Reshaping a minibinder for an ascorbate-specific EIIA protein

The starting design is a 68-residue minibinder that lays its second and third helices against the ascorbate-specific PTS system EIIA component from Erysipelotrichia. All structures and binding effects here are computed, not measured.

Target: MIKDTLTNELVLTNVECKTWREAIQISGNLLLKAGKIKEPFIGSMAKVVEELGPYMILLPKVCFFHGQPGENVNEPCLSLIVFKDSVYFDDFENQEIKCAFAFGAIDSDSHMQMLMKVAQLLQNEEFISLITNNGEKDKILEIIQKY

Starting design: QSPVERPLEILERLPPEEMRKYIREFIKEYQDEIAGSGVSRERRRELIVELLIFFVKFFSEFGSRFAQ

Structure prediction before any mutation:
């Protein structure tokens, strides 16, 4: 159930954020503060964007940051931040995001049920509207409860 | 056989600069189809799941190249 993973402490809205590096830090800090990851995991998320660019934009304006699976992930985890204003990957053709998930995996295979539920959630039009338009946290969490 | 295993096998054999190009093209094809107006809800969900699986598996197999 996504509601058991993407809890109140792991969702932030109205986030003031200037850069994609800051977005990675903010989204990763939610997981760190909840004890879900160790700090080097955050750097591994930034390294991917540095090396490959922002390939992890799943839907228009929806980013899915992902780091190195393994020892720096204490348990499978997910966070969501929704930006007050758009964040841009200015080094990479100014690609735009309005929200970012951060996903931590302990290995490459054990998370399929969670990923399927994330994909189902991302097809909810009201949910997409909220997370791409700086929607209210309570309404976002209300939709997550259905998944 | 997962639809992302063939791309991962190809990436294993590529030098770094060609690997970057391949990944961008592979992901862009998915992004373009996901955004396309003719794709069903079921197909779009499948594509999203495939991309998420690719992200996890890619990092598992190649993450050490970026951790250094």
């Amino acid at each position: 159930m996504i509601k058991d993973t993407l809890t109140n402490e792991l969702v932030l809205t109205n986030v003031e954020c200037k850069t994609w590096r800051e977005a990675i830090q903010i989204s990763g800090n939610l997981l760190l503060k909840a004890g879900k990851i160790k700090e080097p995991f955050i750097g591994s998320m930034a390294k991917v964007v540095e090396e490959l660019g922002p390939y992890m934009i799943l839907l228009p304006k929806v980013c899915f940051f992902h780091g190195q699976p393994g020892e720096n992930v204490n348990e499978p985890c997910l966070s969501l931040i929704v930006f007050k204003d758009s964040v841009y990957f200015d080094d990479f053709e100014n690609q735009e995001i309005k929200c970012a998930f951060a996903f931590g995996a302990i290995d490459s295979d054990s998370h399929m049920q969670m990923l399927m539920k994330v994909a189902q959630l991302l097809q909810n039009e009201e949910f997409i509207s909220l997370i791409t338009n700086n929607g209210e946290k309570d309404k976002i969490l209300e939709i997550i409860q259905k998944y | 056989q997962s639809p992302v295993e063939r791309p991962l096998e190809i990436l294993e054999r590529l030098p770094p600069e060609e690997m970057r190009k391949y990944i961008r093209e592979f992901i862009k094809e998915y992004q373009d189809e996901i955004a396309g107006s003719g794709v069903s809800r079921e197909r779009r969900r499948e594509l999203i799941v495939e991309l998420l699986i690719f992200f996890v598996k890619f990092f598992s197999e190649f993450g050490s190249r970026f951790a250094q």

Helix 3 supplies most of the interface, setting the binder's Leu52, Phe55 and Phe59 along a surface that includes target Leu58, Phe64 and His66. Helix 2 rests beside target Leu52 and Tyr55. Each variant is built on the best design so far, the baseline.

The first variant makes R45T and V56I in helix 3, where Arg45 grazes target Gln123 and Val56 sits against target Phe103 and Ser108. With both in place, the target is predicted to be engaged better, and this becomes the baseline. Thr45 meets target Met116 and hydrogen-bonds to Gln123, while Ile56 adds target Pro69 and Ala105. Either closer fit could explain the gain.

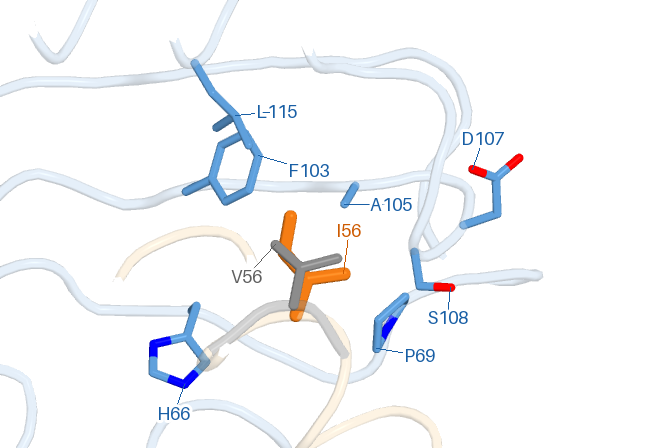
V56I near target Pro69, Phe103 and Ser108, with the old side chain gray, the new one orange and target residues blue. These views use one predicted model apiece and draw its polar contacts as dashes; a bond that most other predictions lack is treated as absent in the text.

R24M replaces a helix 2 arginine that has no stable contact in the baseline. It is expected to leave affinity intact and is not kept. Methionine leans on target Tyr55, apparently to little effect.

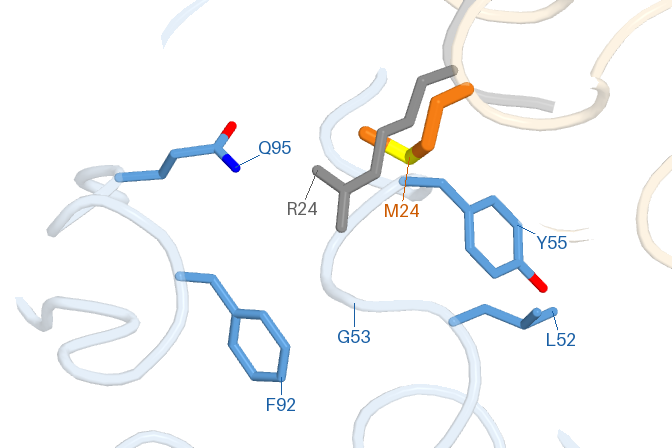
R24M beside target Leu52 and Tyr55.

I23L alters a helix 2 residue lying against target Leu52 and Tyr55. The binder likely ranks above the baseline, so Leu23 stays. It keeps the same partners, but its different branching may settle the helices: binder Arg24 gains a salt bridge to target Glu93, and binder Phe55 reaches target Phe64.

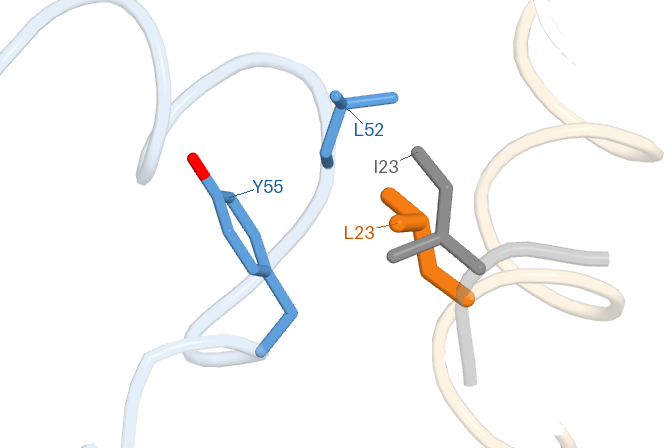
I23L with target Leu52 and Tyr55.

I53D and G63F change helix 3, where Ile53 rests on target Met112 and Gly63 skims target Gln68. Predicted affinity turns out lower, and the baseline stands. Asp53 hydrogen-bonds to target His111 and Phe63 covers target Ser44, Lys47 and Gln68, but binder Thr45 loses contacts. Phe63 may be competing with binder Phe59, which uses the same patch.

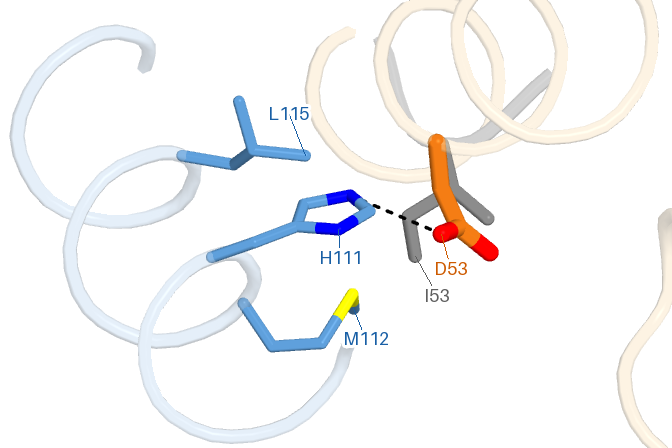
I53D among target His111, Met112 and Leu115.

Q31L and F58L replace a helix 2 glutamine bonded to the backbone of target Ile57 and a helix 3 ring against target Leu52 and Tyr55. The target is modelled as about equally well engaged, and neither is kept. Leu31 trades the hydrogen bond for contact with target Leu58, while binder Leu58 retains the ring's partners, plausibly an even exchange.

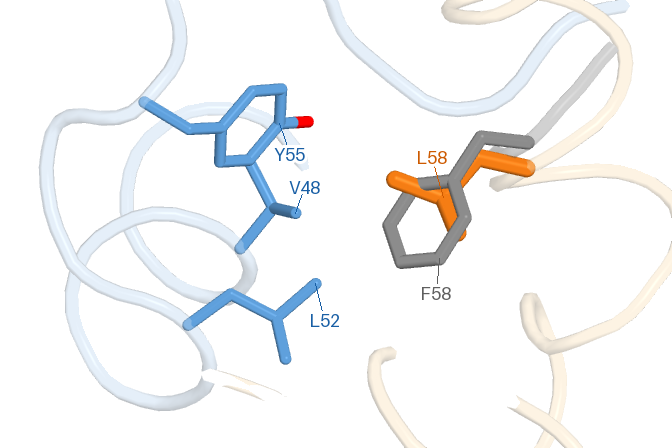
F58L near target Val48, Leu52 and Tyr55.

I27V and G63V alter light contacts, those of Ile27 in helix 2 with target Tyr55 and Ile57, and of Gly63 with target Gln68. The pair is expected to leave affinity about the same and is set aside. Val27 remains loosely engaged, and Val63 settles on Gln68, perhaps offset by packing lost elsewhere on helix 3.

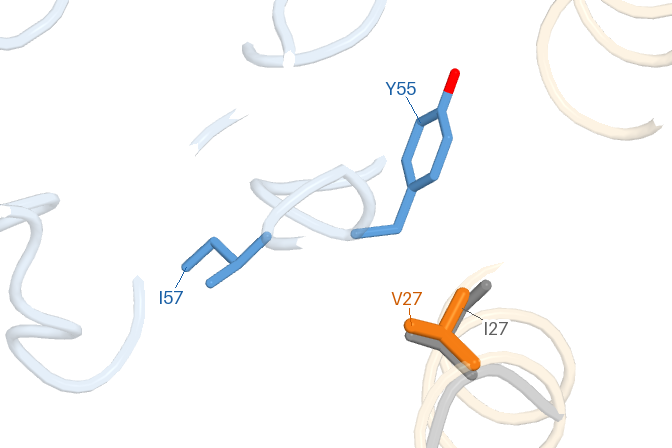
I27V beside target Tyr55 and Ile57.

Next come L52Y and S60K in helix 3. Binder Leu52 nestles among target Phe64, Leu115 and Val118, while Ser60 brushes target Pro69. This variant likely ranks far below the baseline and is dropped. Tyr52 touches more of the target, including Met56 and His66, and Lys60 makes only glancing contact. A rigid ring with a polar hydroxyl may fit this hydrophobic pocket poorly, though the lysine could share the blame.

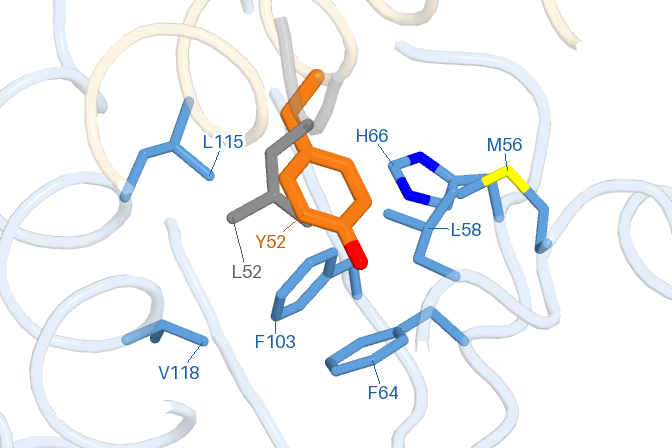
L52Y among target Met56, Phe64, His66 and Leu115.

L52M and F55G change that same leucine and the helix 3 ring that spans target Tyr55, Met56, Leu58, Phe64 and His66. Computed affinity comes out lower, so the baseline holds. Met52 adds target Leu58 and Ala119, but Gly55 hardly reaches the surface. The missing ring is the likely cost.

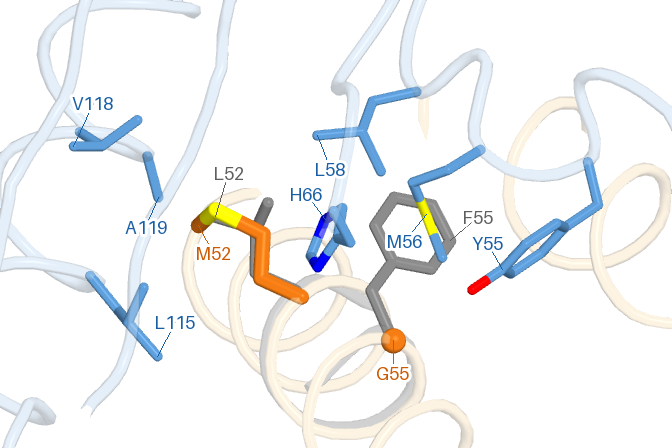
L52M and F55G with target Tyr55, Leu58, His66 and Leu115.

F55G alone now removes that ring from between target Tyr55 and His66. The target is predicted to be engaged less well, and Phe55 stays. Glycine only grazes Tyr55, and the backbone hydrogen bond to His66 disappears. It probably leaves a cavity and may also loosen the helix.

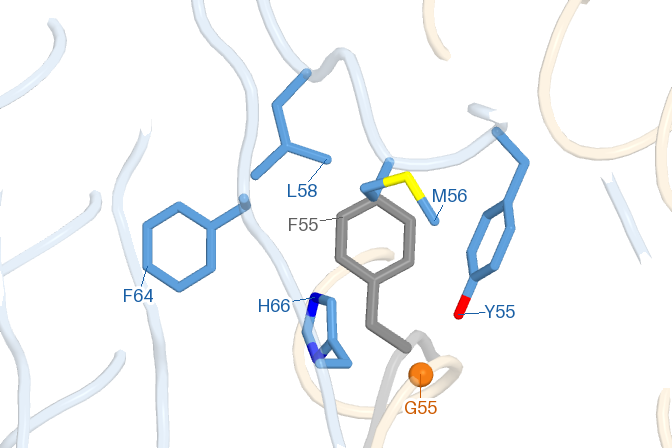
F55G among target Tyr55, Met56, Leu58, Phe64 and His66.

I53D and G63F return alongside K57R and F59V, all in helix 3. In the baseline, Ile53 touches target Met112, Lys57 pairs with target Asp109, Phe59 spreads over target Ser44, Val48 and His66 through Pro69, and Gly63 skims target Gln68. The combination is expected to raise affinity, and all four are carried forward. Val59 keeps target Val48, His66 and Gly67, while Phe63 takes over Ser44 and Gln68 and adds Lys47. Asp53 still touches Met112, and Arg57 loses the salt bridge. Since I53D and G63F fared worse by themselves, the smaller Val59 plausibly makes room for Phe63, although no single replacement is isolated.

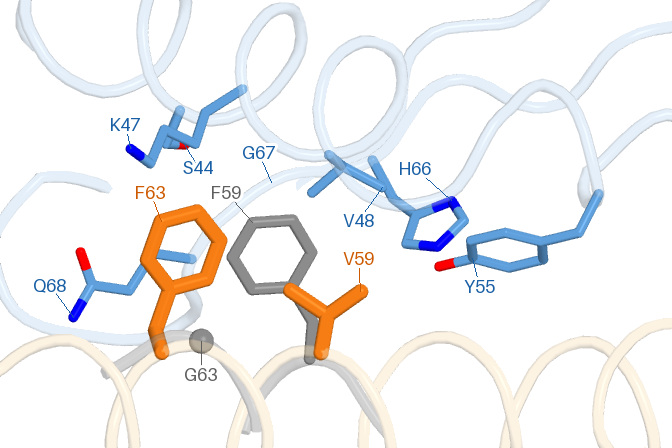
F59V and G63F near target Ser44, Lys47, Val48 and Gln68.

I27W and I34V lie in helix 2, where Ile27 now rests on target Tyr55 and Ile34 just reaches target Leu59. The binder likely ranks far below the baseline, and both are discarded. The new side chains each contact target Leu58, while binder Gln31 loses its hydrogen bond and binder Phe55 loses target Phe64. The bulky tryptophan may be displacing its neighbours.

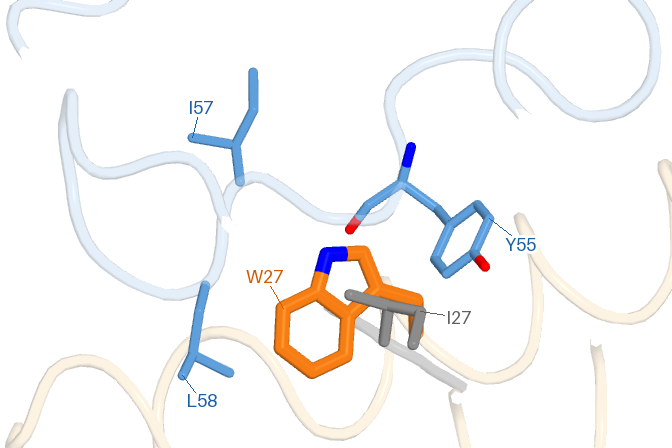
I27W beside target Tyr55, Ile57 and Leu58.

V59Y and S60F replace the valine on target Val48, His66 and Gly67 and the serine on target Pro69. Predicted affinity turns out far lower, and neither is kept. Tyr59 hydrogen-bonds to the backbone of target Ser44 and Phe60 reaches target Ser108, yet binder Leu23 and Phe58 lose target Tyr55. Crowding rings around binder Phe63 may shift the whole binder.

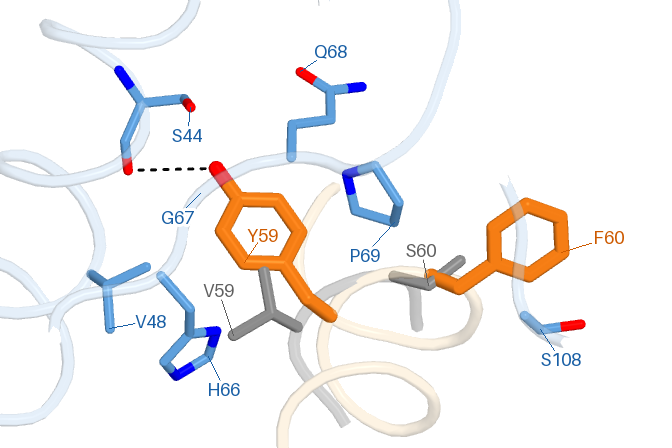
V59Y and S60F with target Ser44, His66, Pro69 and Ser108.

P7A changes a helix 1 proline with no lasting target contact, and L52M changes the leucine against target Phe64, Phe103 and Leu115. With both in place, modelled engagement improves, and they join the baseline. Met52 reaches target Leu58, Phe64, Leu115, Val118 and Ala119. Its flexible chain may follow the pocket better, though Ala7 could also help by steadying its helix.

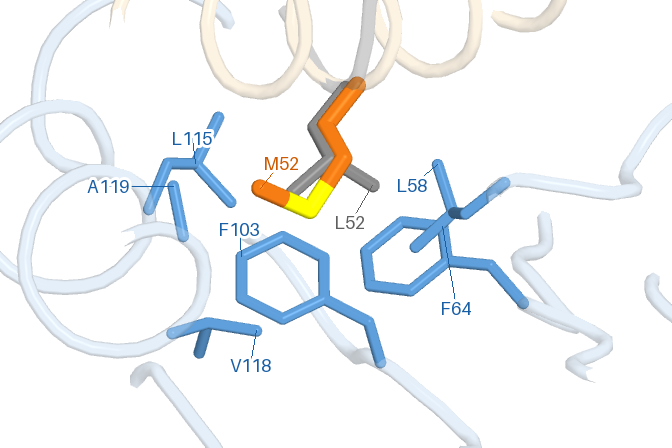
L52M among target Leu58, Phe64, Leu115 and Val118.

Q31R and F55G replace the glutamine bonded to target Ile57 and the ring between target Tyr55 and His66. They are expected to lower affinity sharply and are dropped. Arg31 keeps the bond and adds target Leu58, while Gly55 makes only a backbone hydrogen bond to Tyr55. Lost packing probably dominates, though arginine may contribute.

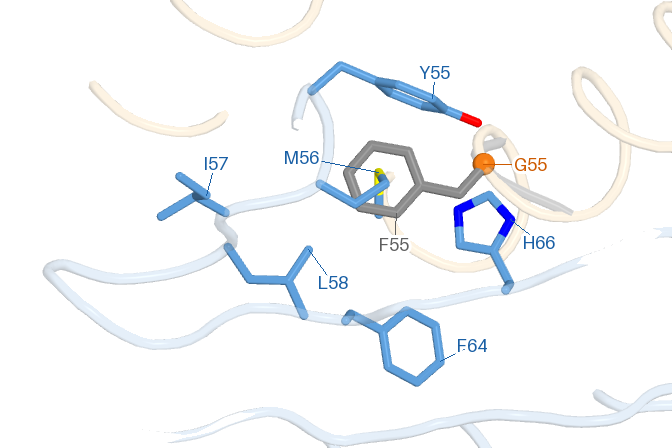
F55G near target Tyr55, Ile57, Phe64 and His66.

K21A in helix 2 and S37G in the following loop alter residues with no persistent target contact. The binder likely ranks alongside the baseline, which is retained. Neither new residue engages the target, which may be why little changes.

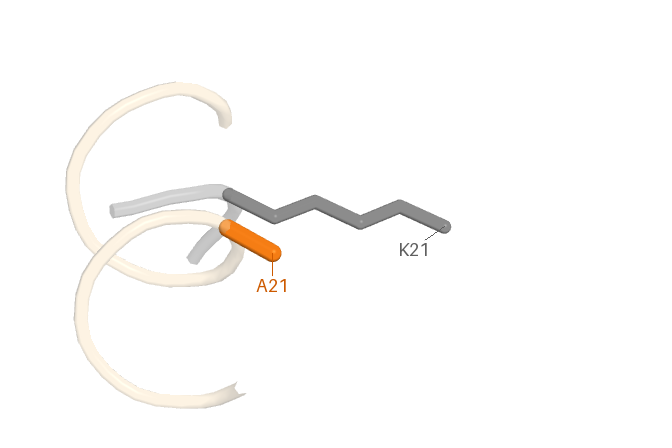
K21A, with no target residue close enough to draw.

E42D shortens a helix 3 glutamate that has no regular partner on the target. Computed affinity is essentially unchanged, and Glu42 stays. Aspartate keeps the charge and likewise finds no partner.

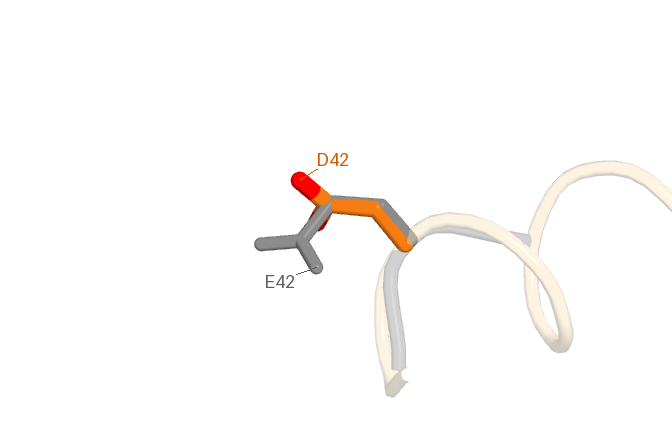
E42D, with no target residue near enough to show.

F55G is tried alone on the present baseline, where the ring still spans target Tyr55, Met56, Leu58, Phe64 and His66. The target is predicted to be engaged less well, so Phe55 remains. Glycine's backbone hydrogen bond to Tyr55 apparently cannot replace that packing.

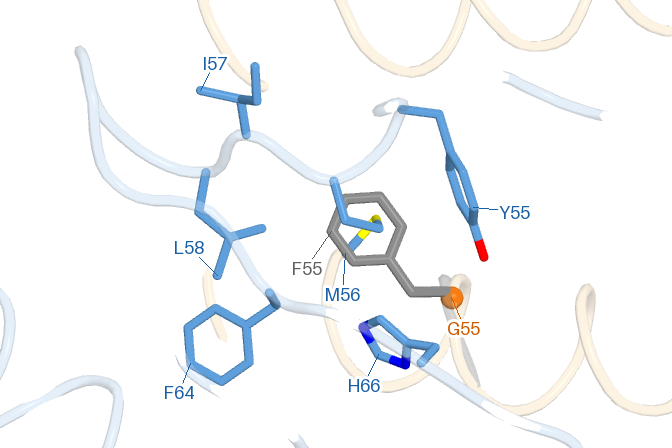
F55G with target Tyr55, Met56, Leu58, Phe64 and His66.

The best design carries P7A, I23L, R45T, L52M, I53D, V56I, K57R, F59V and G63F. It is predicted to bind far better than the start, with a confidently modelled interface.

Final design: QSPVERALEILERLPPEEMRKYLREFIKEYQDEIAGSGVSRERRTELIVELMDFFIRFVSEFFSRFAQ

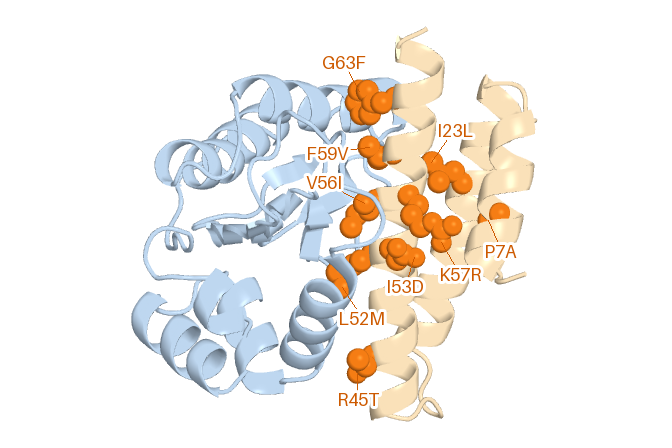
The final complex, with the target pale blue, the binder pale orange and side chains that differ from the start as orange spheres.

The predictions favor a well-fitted hydrophobic face on helix 3. Binder Phe55 covers the target between Tyr55 and His66, a flexible nonpolar residue such as Met52 suits the pocket at target Phe64 and Leu115, and Ile56 rests on target Phe103. Farther along, a small Val59 paired with an aromatic Phe63 is favored. On helix 2, medium aliphatic side chains at 23 and 27 meet target Tyr55, while the binder's Arg20 and Gln31 supply polar contacts.

The predictions argue most clearly against glycine at binder position 55. They also disfavor variants with large rings at 27, 52, or 59 and 60 together, though each of those rings came with another replacement. Extra contacts at one position appear to help only when the rest of the interface can accommodate them.